# A minibinder on the loops and strands of a DUF3850 protein

The surface covered in this DUF3850 domain-containing protein from Eubacteriales combines an N-terminal loop with neighbouring strands and loops. It offers exposed leucine and phenylalanine side chains, histidine and tyrosine rings, and both acidic and basic patches.

Target sequence: MQFLYDKQVVVKRYSSTLGEFNRPNKTLVEVGTYECHTAESSTTTAQLQPQKKNTTDLTLYTDPEAPIKRGDILYIYELDEYDKPIMSTEFKAIADKPYKKRTQLIVSLLSEEEV

The binder is a helical miniprotein of 94 residues.

Starting sequence: SELEEATLELIEAAKNGDDKKIREILKNWTGPRGKSLLADFFQIIEANLLDDDPESPRYKYIMKLKDEIVDLYLKNPDYEKTAEKIRELINFIQ

Folding the sequences together gives this model.
Amino acid sequence: MQFLYDKQVVVKRYSSTLGEFNRPNKTLVEVGTYECHTAESSTTTAQLQPQKKNTTDLTLYTDPEAPIKRGDILYIYELDEYDKPIMSTEFKAIADKPYKKRTQLIVSLLSEEEV
Amino acid sequence: SELEEATLELIEAAKNGDDKKIREILKNWTGPRGKSLLADFFQIIEANLLDDDPESPRYKYIMKLKDEIVDLYLKNPDYEKTAEKIRELINFIQ
């Protein structure tokens, strides 16, 4: 076993389409659902000083082939004993700086309050 | 967070050979909470493998220990053996 994923992420992305009367219409489209884990970034030394209000405190880890891009809207759910998402635990984040490694995709998370 | 604190305490206890503390932490984090603890612990282990060759004996041994820990903690619970394997893993990668 390579990794344990204890959460689920639903990835959504804005897509521009032509709406009624040829107007641009921006719709939120579901990209996919993936297993994941999230962790706080406090393992580093006290030398990590807050430099901007937009720095993230949370990192998401998932399948290296998950097609998450910067700006995607992420809905993250805890899982019950049967690996089903618990809807009341929904946590919304915005994807920042996806970084693909051989074994995982690593995504910095922004909250809406940090935008 | 409570999870991050527990994960860091688990690593420190393993570094110190404090199997009693390891078992205490493991028992406080059961069921879905235990899966989350182990997932967080394994992410820290993966950070220590960033430059490793996945075909190397070292990498393969670490992956084998991870599989044994999953079995001993989540599938067929044995907290004494789990603590021993966690200590073994941390001592090996130090």

All structures and changes in binding described here are computed, not measured. Each candidate is made from the best design so far and compared with it, and its mutations are carried forward only where stated. Target residues are marked as such, and all others belong to the binder.

## Helix 3 and the target's N-terminal loop

The first candidate combines Leu3Pro, Lys35Glu and Gln43Met. Leu3, in helix 1, grazes target His37. In helix 3, Lys35 hydrogen-bonds to the target's Tyr5 backbone, rests on its Asp6 and forms a salt bridge with its Asp83, while Gln43 lies against target Tyr61 and hydrogen-bonds to target Gln104. With these mutations, the binder is predicted to grip the target worse. No reliable pose emerges, but glutamate may repel the aspartates and proline may disturb helix 1.

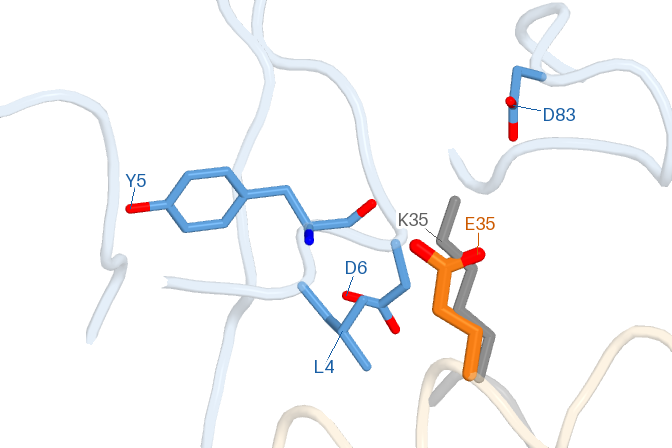
Lys35Glu is laid onto the earlier pose, with the old side chain gray, the new one orange, and target Leu4, Tyr5, Asp6 and Asp83 blue. Here and below, any dashes link polar atoms that lie close in one sampled model; the text counts only contacts that most of the models share.

Lys35Leu, Ala39Phe and Val70Leu alter the same lysine, an alanine seated against target Leu4 and His37, and a helix 4 valine that brushes target Leu4. This variant is classed as affinity-lowering in the prediction. Its placement is uncertain, though leucine cannot form the salt bridge and phenylalanine may overfill the alanine's space.

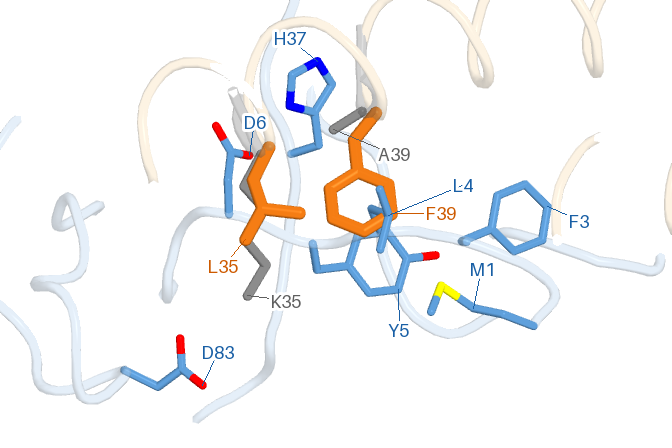
Lys35Leu and Ala39Phe are overlaid on the earlier pose beside target Leu4, Asp6, His37 and Asp83.

## Around target Arg102 and His37

Tyr59Glu and Ile93Leu replace a helix 4 tyrosine that just reaches target Arg102 and Thr103, and a helix 5 residue with no lasting target contact. The variant is expected to gain affinity and becomes the best design so far. Glu59 forms a salt bridge with target Arg102 and Glu46 gains one with target Lys101, although Asp67 leaves target Met1. Leu93 stays out of contact, so charge pairing is the likelier explanation, but neither mutation is tested alone.

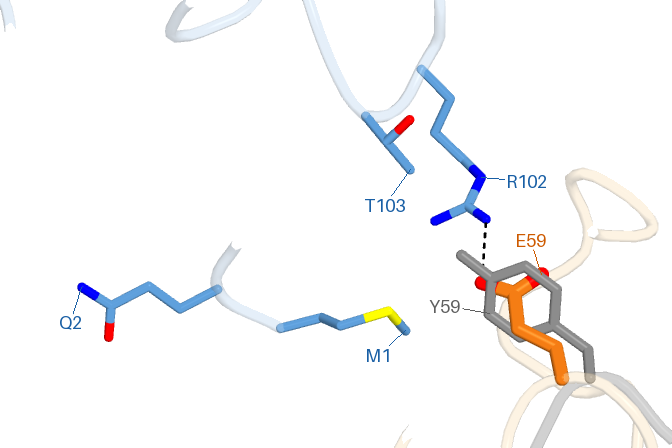
Tyr59Glu is shown with target Gln2, Arg102 and Thr103.

The next candidate carries Lys35Arg, Ala39Val and Asp53Tyr. Lys35 pairs with target Asp83, Ala39 sits against target Leu4, Asp6 and His37, and the loop residue Asp53 skims target Arg102. In terms of predicted binding, this is a large step backward. The complex cannot be modelled with confidence, but larger side chains at 35 and 39 may crowd a close fit.

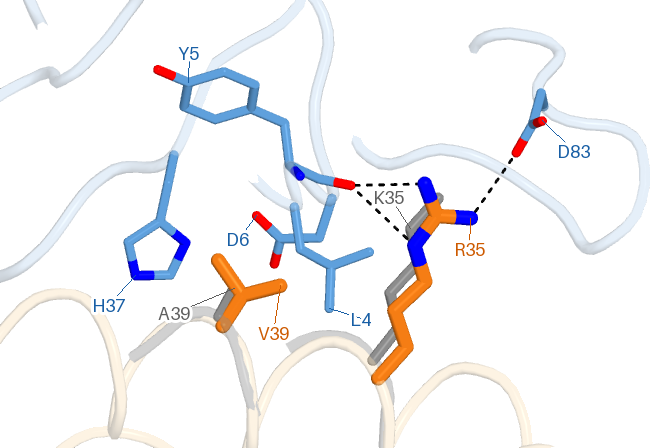
Lys35Arg and Ala39Val appear with target Leu4, Asp6, His37 and Asp83.

Asp40Asn and Ala47Tyr both fall in helix 3, where Asp40 touches and hydrogen-bonds to target His37 and Ala47 scarcely reaches target Lys101. With this pair, the binder is predicted to grip the target far better, and both mutations are kept. Asn40 preserves the histidine contacts, and Tyr47 lies against target Thr44 and Tyr61. Glu4 also gains a hydrogen bond to the target's Glu40 backbone, and Met63 meets target Gln2. Shedding a charge on a partly acidic surface, reaching the target's tyrosine, or both could account for the gain.

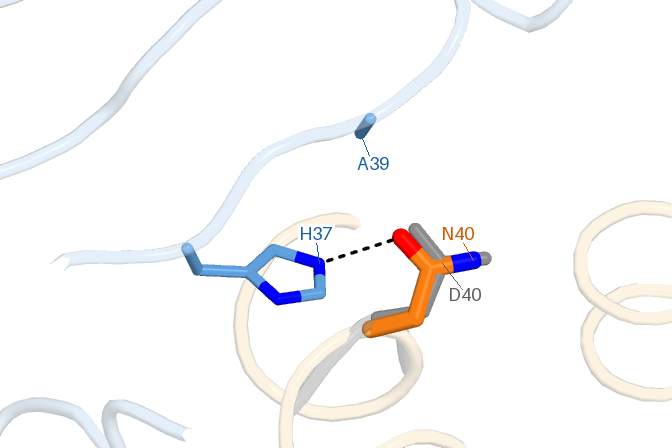
Asp40Asn is shown beside target His37 and Ala39.

## Helix 1 and the face of helix 3

Glu4Arg and Lys66Arg change two backbone-binding residues: Glu4 hydrogen-bonds to target Glu40 despite their like charges, and Lys66 to target Gln2. The calculation marks this variant as affinity-lowering. Arg4 touches target Glu40 without the hydrogen bond, whereas Arg66 keeps its bond and adds contact with target Phe3. Relieving an apparent repulsion seems not to offset the other effects of the pair.

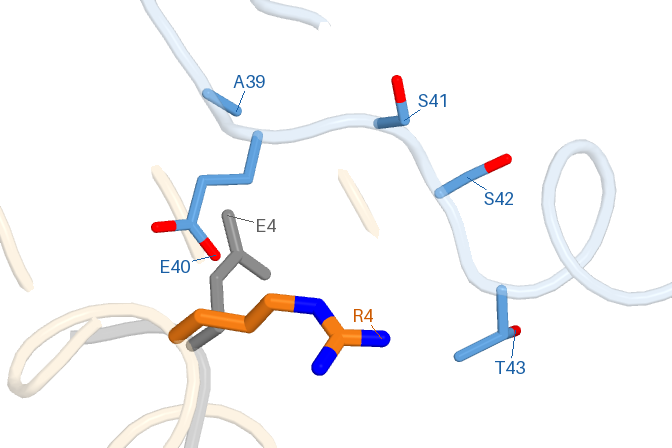
Glu4Arg is shown along target Ala39 to Thr43, including Glu40.

Lys35Trp, Phe42Trp and Gln43Met replace the partner of target Asp83, a ring resting on target Leu4, and the amide bonded to target Gln104. The variant is expected to lose a great deal of affinity. There is no dependable pose to inspect, but excess bulk and lost polar contacts are plausible causes.

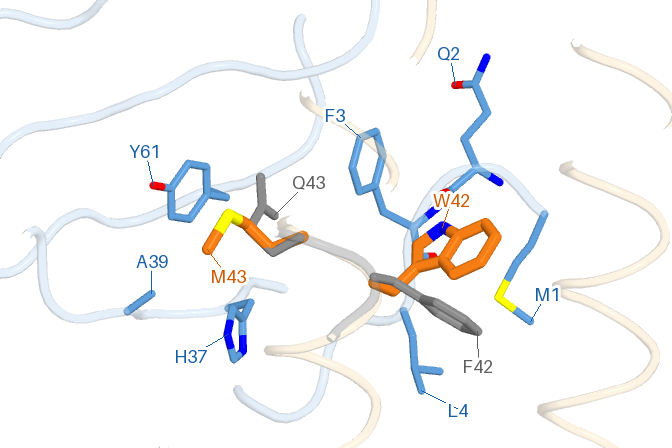
Gln43Met and Phe42Trp are laid onto the earlier pose near target Phe3, Leu4, His37 and Tyr61.

Glu4Tyr comes with Glu46Thr and Asp51Ser. Glu4 engages target Glu40, Glu46 leans on target Phe3, and Asp51 hydrogen-bonds through its backbone to target Arg102. For computed binding, this is a step backward. Tyr4 still touches target Glu40 and bonds to the target's Gln51 backbone, but Thr46 makes no stable contact and Ser51 only grazes the arginine. Threonine may be too short to reach the phenylalanine.

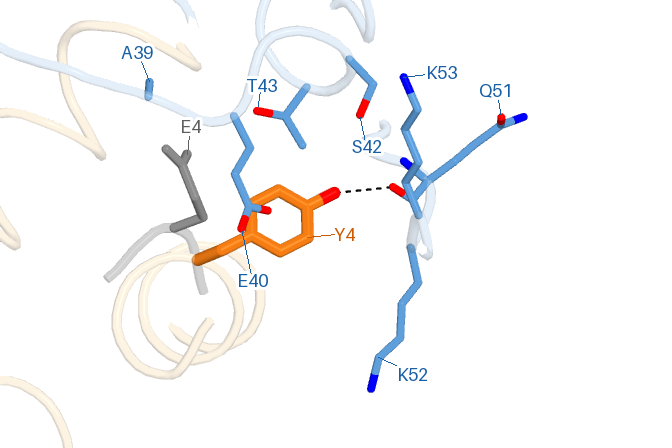
Glu4Tyr appears with target Glu40, Thr43 and Gln51.

## Helix 4 and its neighbours

Asn40Leu, Glu59Gln and Lys66Trp alter the residues that engage target His37, Arg102 and Gln2, respectively. With them, the binder is predicted to grip the target far worse. No trustworthy pose results. Each mutation removes a charge or a hydrogen-bonding group, so the penalty may be shared.

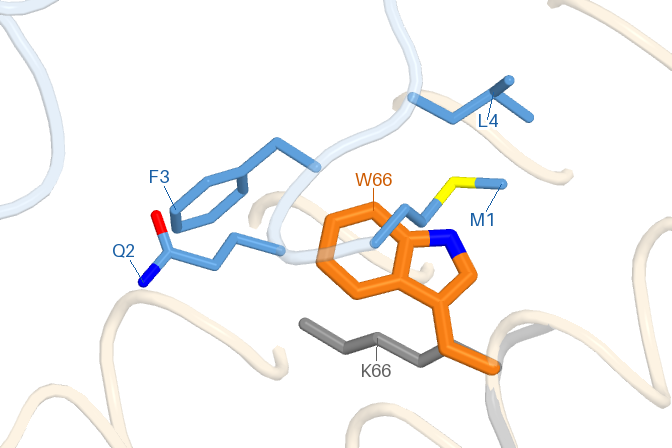
Lys66Trp is overlaid on the earlier pose beside target Met1, Gln2, Phe3 and Leu4.

Glu46Lys, Met63Tyr and Val70Thr change side chains lying against target Phe3, Gln2 and Met1, in that order. This variant is modelled as affinity-lowering. Lys46 retains the phenylalanine contact and hydrogen-bonds to target Gln104, Tyr63 moves to target Met1, and Thr70 disengages. Lost nonpolar contact, or a positive charge near the target's basic residues, may outweigh the new bond.

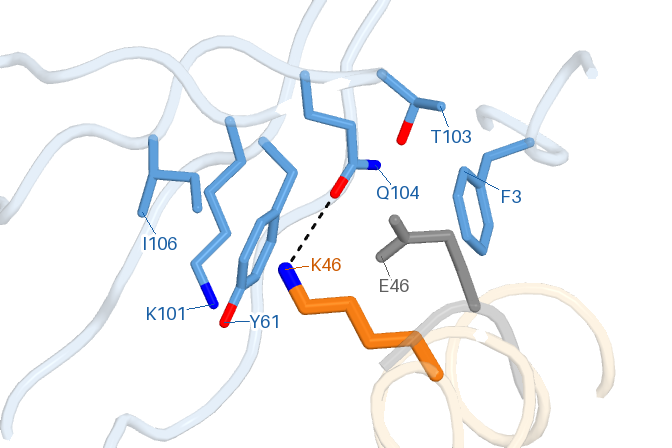
Glu46Lys is shown with target Phe3, Lys101 and Gln104.

Ser36Arg and Asp51Glu replace a serine that touches and hydrogen-bonds to target Asp6, and an aspartate whose backbone binds target Arg102. The variant is expected to suffer a large loss of affinity. Its pose is unresolved, but arginine may be too large for the serine's place, however suitable its charge.

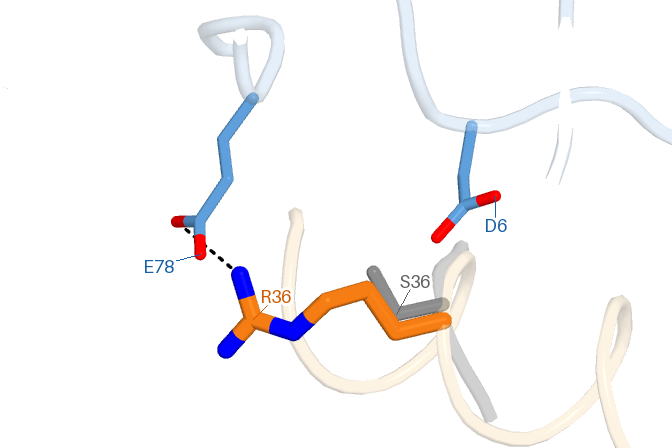
Ser36Arg appears with target Asp6 and Glu78.

Lys35Glu, Asn40Asp and Gln43Ser change the helix 3 partners of target Asp83, His37 and Gln104. In terms of predicted binding, this is a major step backward from the best design so far. The binder cannot be placed reliably. Added negative charge probably suits this surface poorly, and serine lacks glutamine's reach.

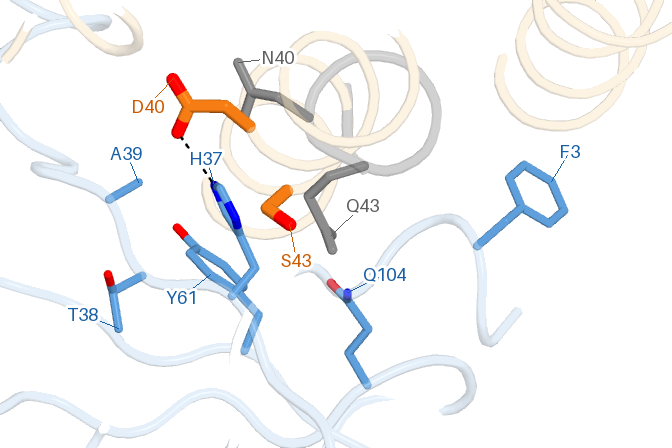
Gln43Ser and Asn40Asp are shown with target His37, Tyr61 and Gln104.

Glu4Leu and Glu46Gln neutralize the side chains that meet target Glu40 and Phe3. With both, the binder is predicted to grip the target about the same, and neither is kept. The new residues rest on the same partners. Leu74 gains contact with target Leu4, while Met63 and Lys66 lose their interactions with target Gln2. Either the two charges matter little here or the effects cancel.

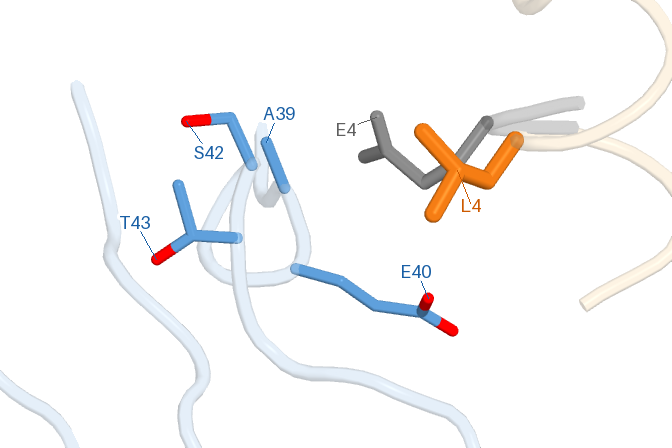
Glu4Leu is shown beside target Ala39, Glu40, Ser42 and Thr43.

Glu59Asn and Leu74Ile both lie in helix 4. Glu59 pairs with target Arg102 and hydrogen-bonds to target Gln2, while Leu74 lightly touches target Leu4. The prediction labels this variant strongly affinity-lowering. Neither new residue holds a contact, Pro54 leaves target Arg102, and Met63 leaves target Gln2. The shorter, neutral asparagine probably cannot replace the salt bridge, though Ile74 may contribute.

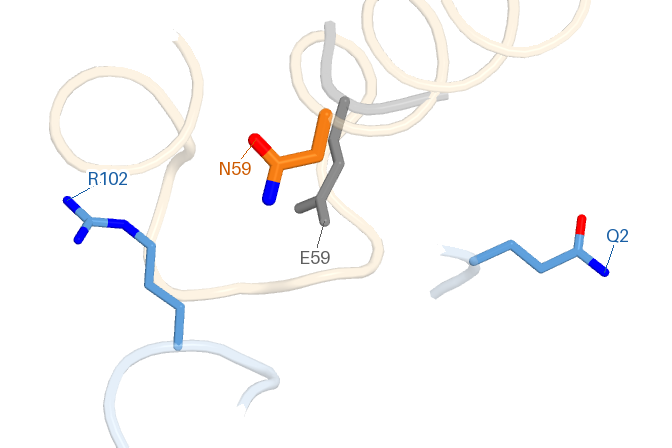
Glu59Asn appears with target Gln2 and Arg102.

## Helix 3 and the loop beyond it

Asn40Asp and Asp52Ser alter the partner of target His37 and a loop residue whose backbone bonds to target Arg102. The variant is expected to lose much of its affinity. Both contacts persist, but the pose shifts and Glu4 loses its hydrogen bond to target Glu40. The local contacts do not explain the loss. A preference for neutral Asn40 would fit, although Ser52 cannot be excluded as a cause.

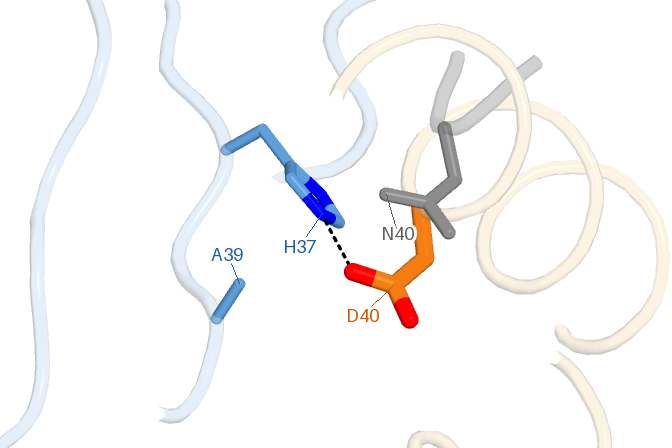
Asn40Asp is shown beside target His37 and Ala39.

Glu46Lys, Asp52Glu and Met63Tyr change residues contacting target Phe3, Arg102 and Gln2, respectively. For modelled binding, this is a step backward. Lys46 lies against target Phe3 and Gln104, Tyr63 meets target Met1 and Phe3, and Glu52 only brushes the arginine. Lys46 and Tyr63 again appear together in a predicted loss, suggesting that at least one is unsuitable.

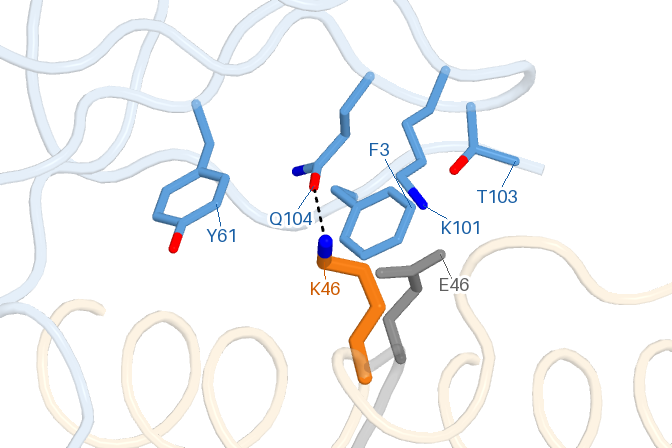
Glu46Lys appears with target Phe3, Tyr61, Lys101 and Gln104.

Tyr47Asp, Leu49Ala and Asp52Glu replace the ring on target Thr44 and Tyr61, a loop leucine with no persistent target contact, and the aspartate whose backbone binds target Arg102. With these mutations, the binder is predicted to grip the target better, and it becomes the best design so far. Asp47 hydrogen-bonds to target Tyr61, Ala49 settles against target Arg102, and Glu46 gains a hydrogen bond to target Gln2, while Glu52 only skims the arginine. A polar bond can apparently stand in for ring packing, and the smaller alanine may let the loop fit closer.

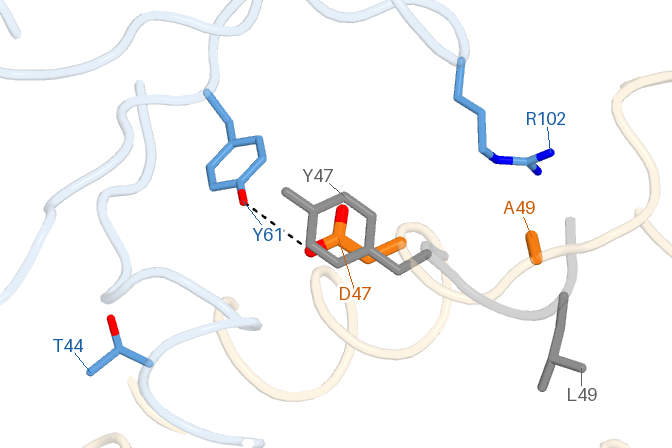
Tyr47Asp and Leu49Ala are shown with target Thr44, Tyr61 and Arg102.

Glu4Met, Glu59Tyr and Met63Tyr alter the hydrogen-bond partner of target Glu40, the salt-bridge partner of target Arg102, and a methionine against target Met1 and Gln2. This variant is computed to be strongly affinity-lowering. The new residues touch target Glu40, Arg102 and Met1 without polar bonds. Glu46 also leaves target Gln2, and Gln43 leaves target Phe3. Packing alone seems a poor substitute for the charge pair at 59, though that change is not isolated.

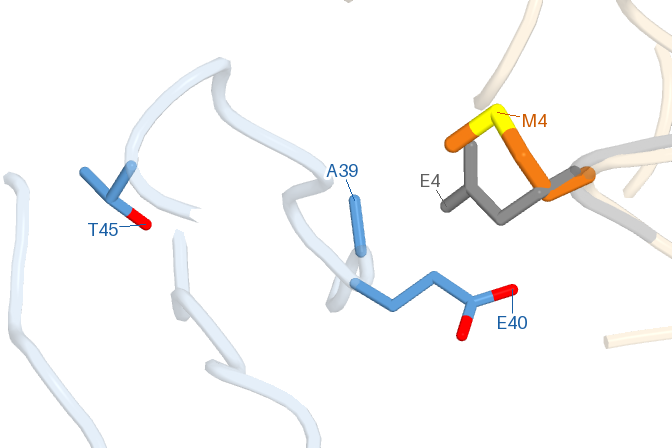
Glu4Met is shown with target Ala39, Glu40 and Thr45.

Asp47Asn, Asp51Ser and Val70Glu change the residues hydrogen-bonded to target Tyr61 and Arg102, and a valine resting on target Met1. In terms of predicted binding, this is a step backward. Both hydrogen bonds survive, but Glu70 leaves the methionine and merely grazes target Leu4. Gln43 again parts from target Phe3, and Glu46 from target Gln2. A carboxylate at 70 is probably ill suited to these nonpolar neighbours.

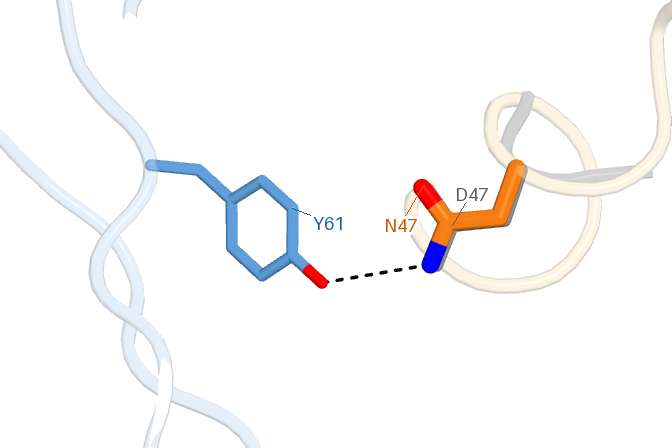
Asp47Asn is shown beside target Tyr61.

## The whole interface

The best design overall carries Asp40Asn, Ala47Asp, Leu49Ala, Asp52Glu, Tyr59Glu and Ile93Leu. It is predicted to bind far better than the starting design, and its interface is modelled with confidence.

Final sequence: SELEEATLELIEAAKNGDDKKIREILKNWTGPRGKSLLANFFQIIEDNALDEDPESPREKYIMKLKDEIVDLYLKNPDYEKTAEKIRELINFLQ

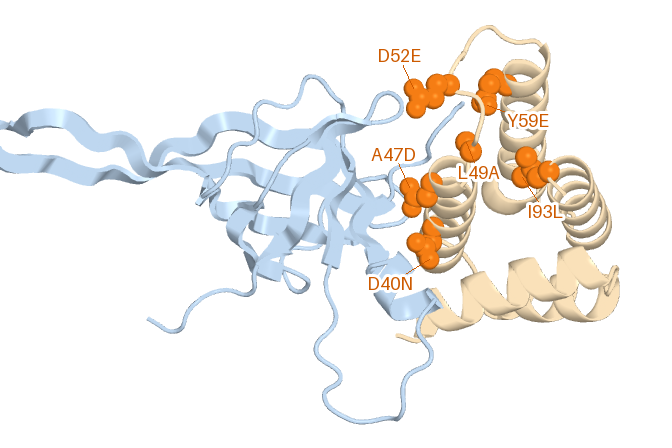
The final complex shows the target in pale blue and the binder in pale orange, with side chains that differ from the start as orange spheres.

The predictions favor a closely fitted helix 3, with nonpolar Leu38 and Phe42 on target Leu4, Lys35 paired with target Asp83, and small Ser36 and Ala39 against target Asp6. Further along, they favor neutral amides at 40 and 43 for target His37 and Gln104, and a side chain at 47 that engages target Tyr61. Target Arg102 is best met by glutamate at 59, supported by Glu46, Ala49 and the backbone of Asp51. Met63, Lys66, Asp67 and Val70 cover the target's N-terminus with packing and backbone hydrogen bonds.

Because every candidate combines mutations, these preferences remain inferences. With that limit, the predictions argue against replacing Lys35 or Gln43, adding bulk at 36, 39 or 42, restoring a negative charge at 40, removing the one at 59, combining Lys46 with Tyr63, or making position 70 polar.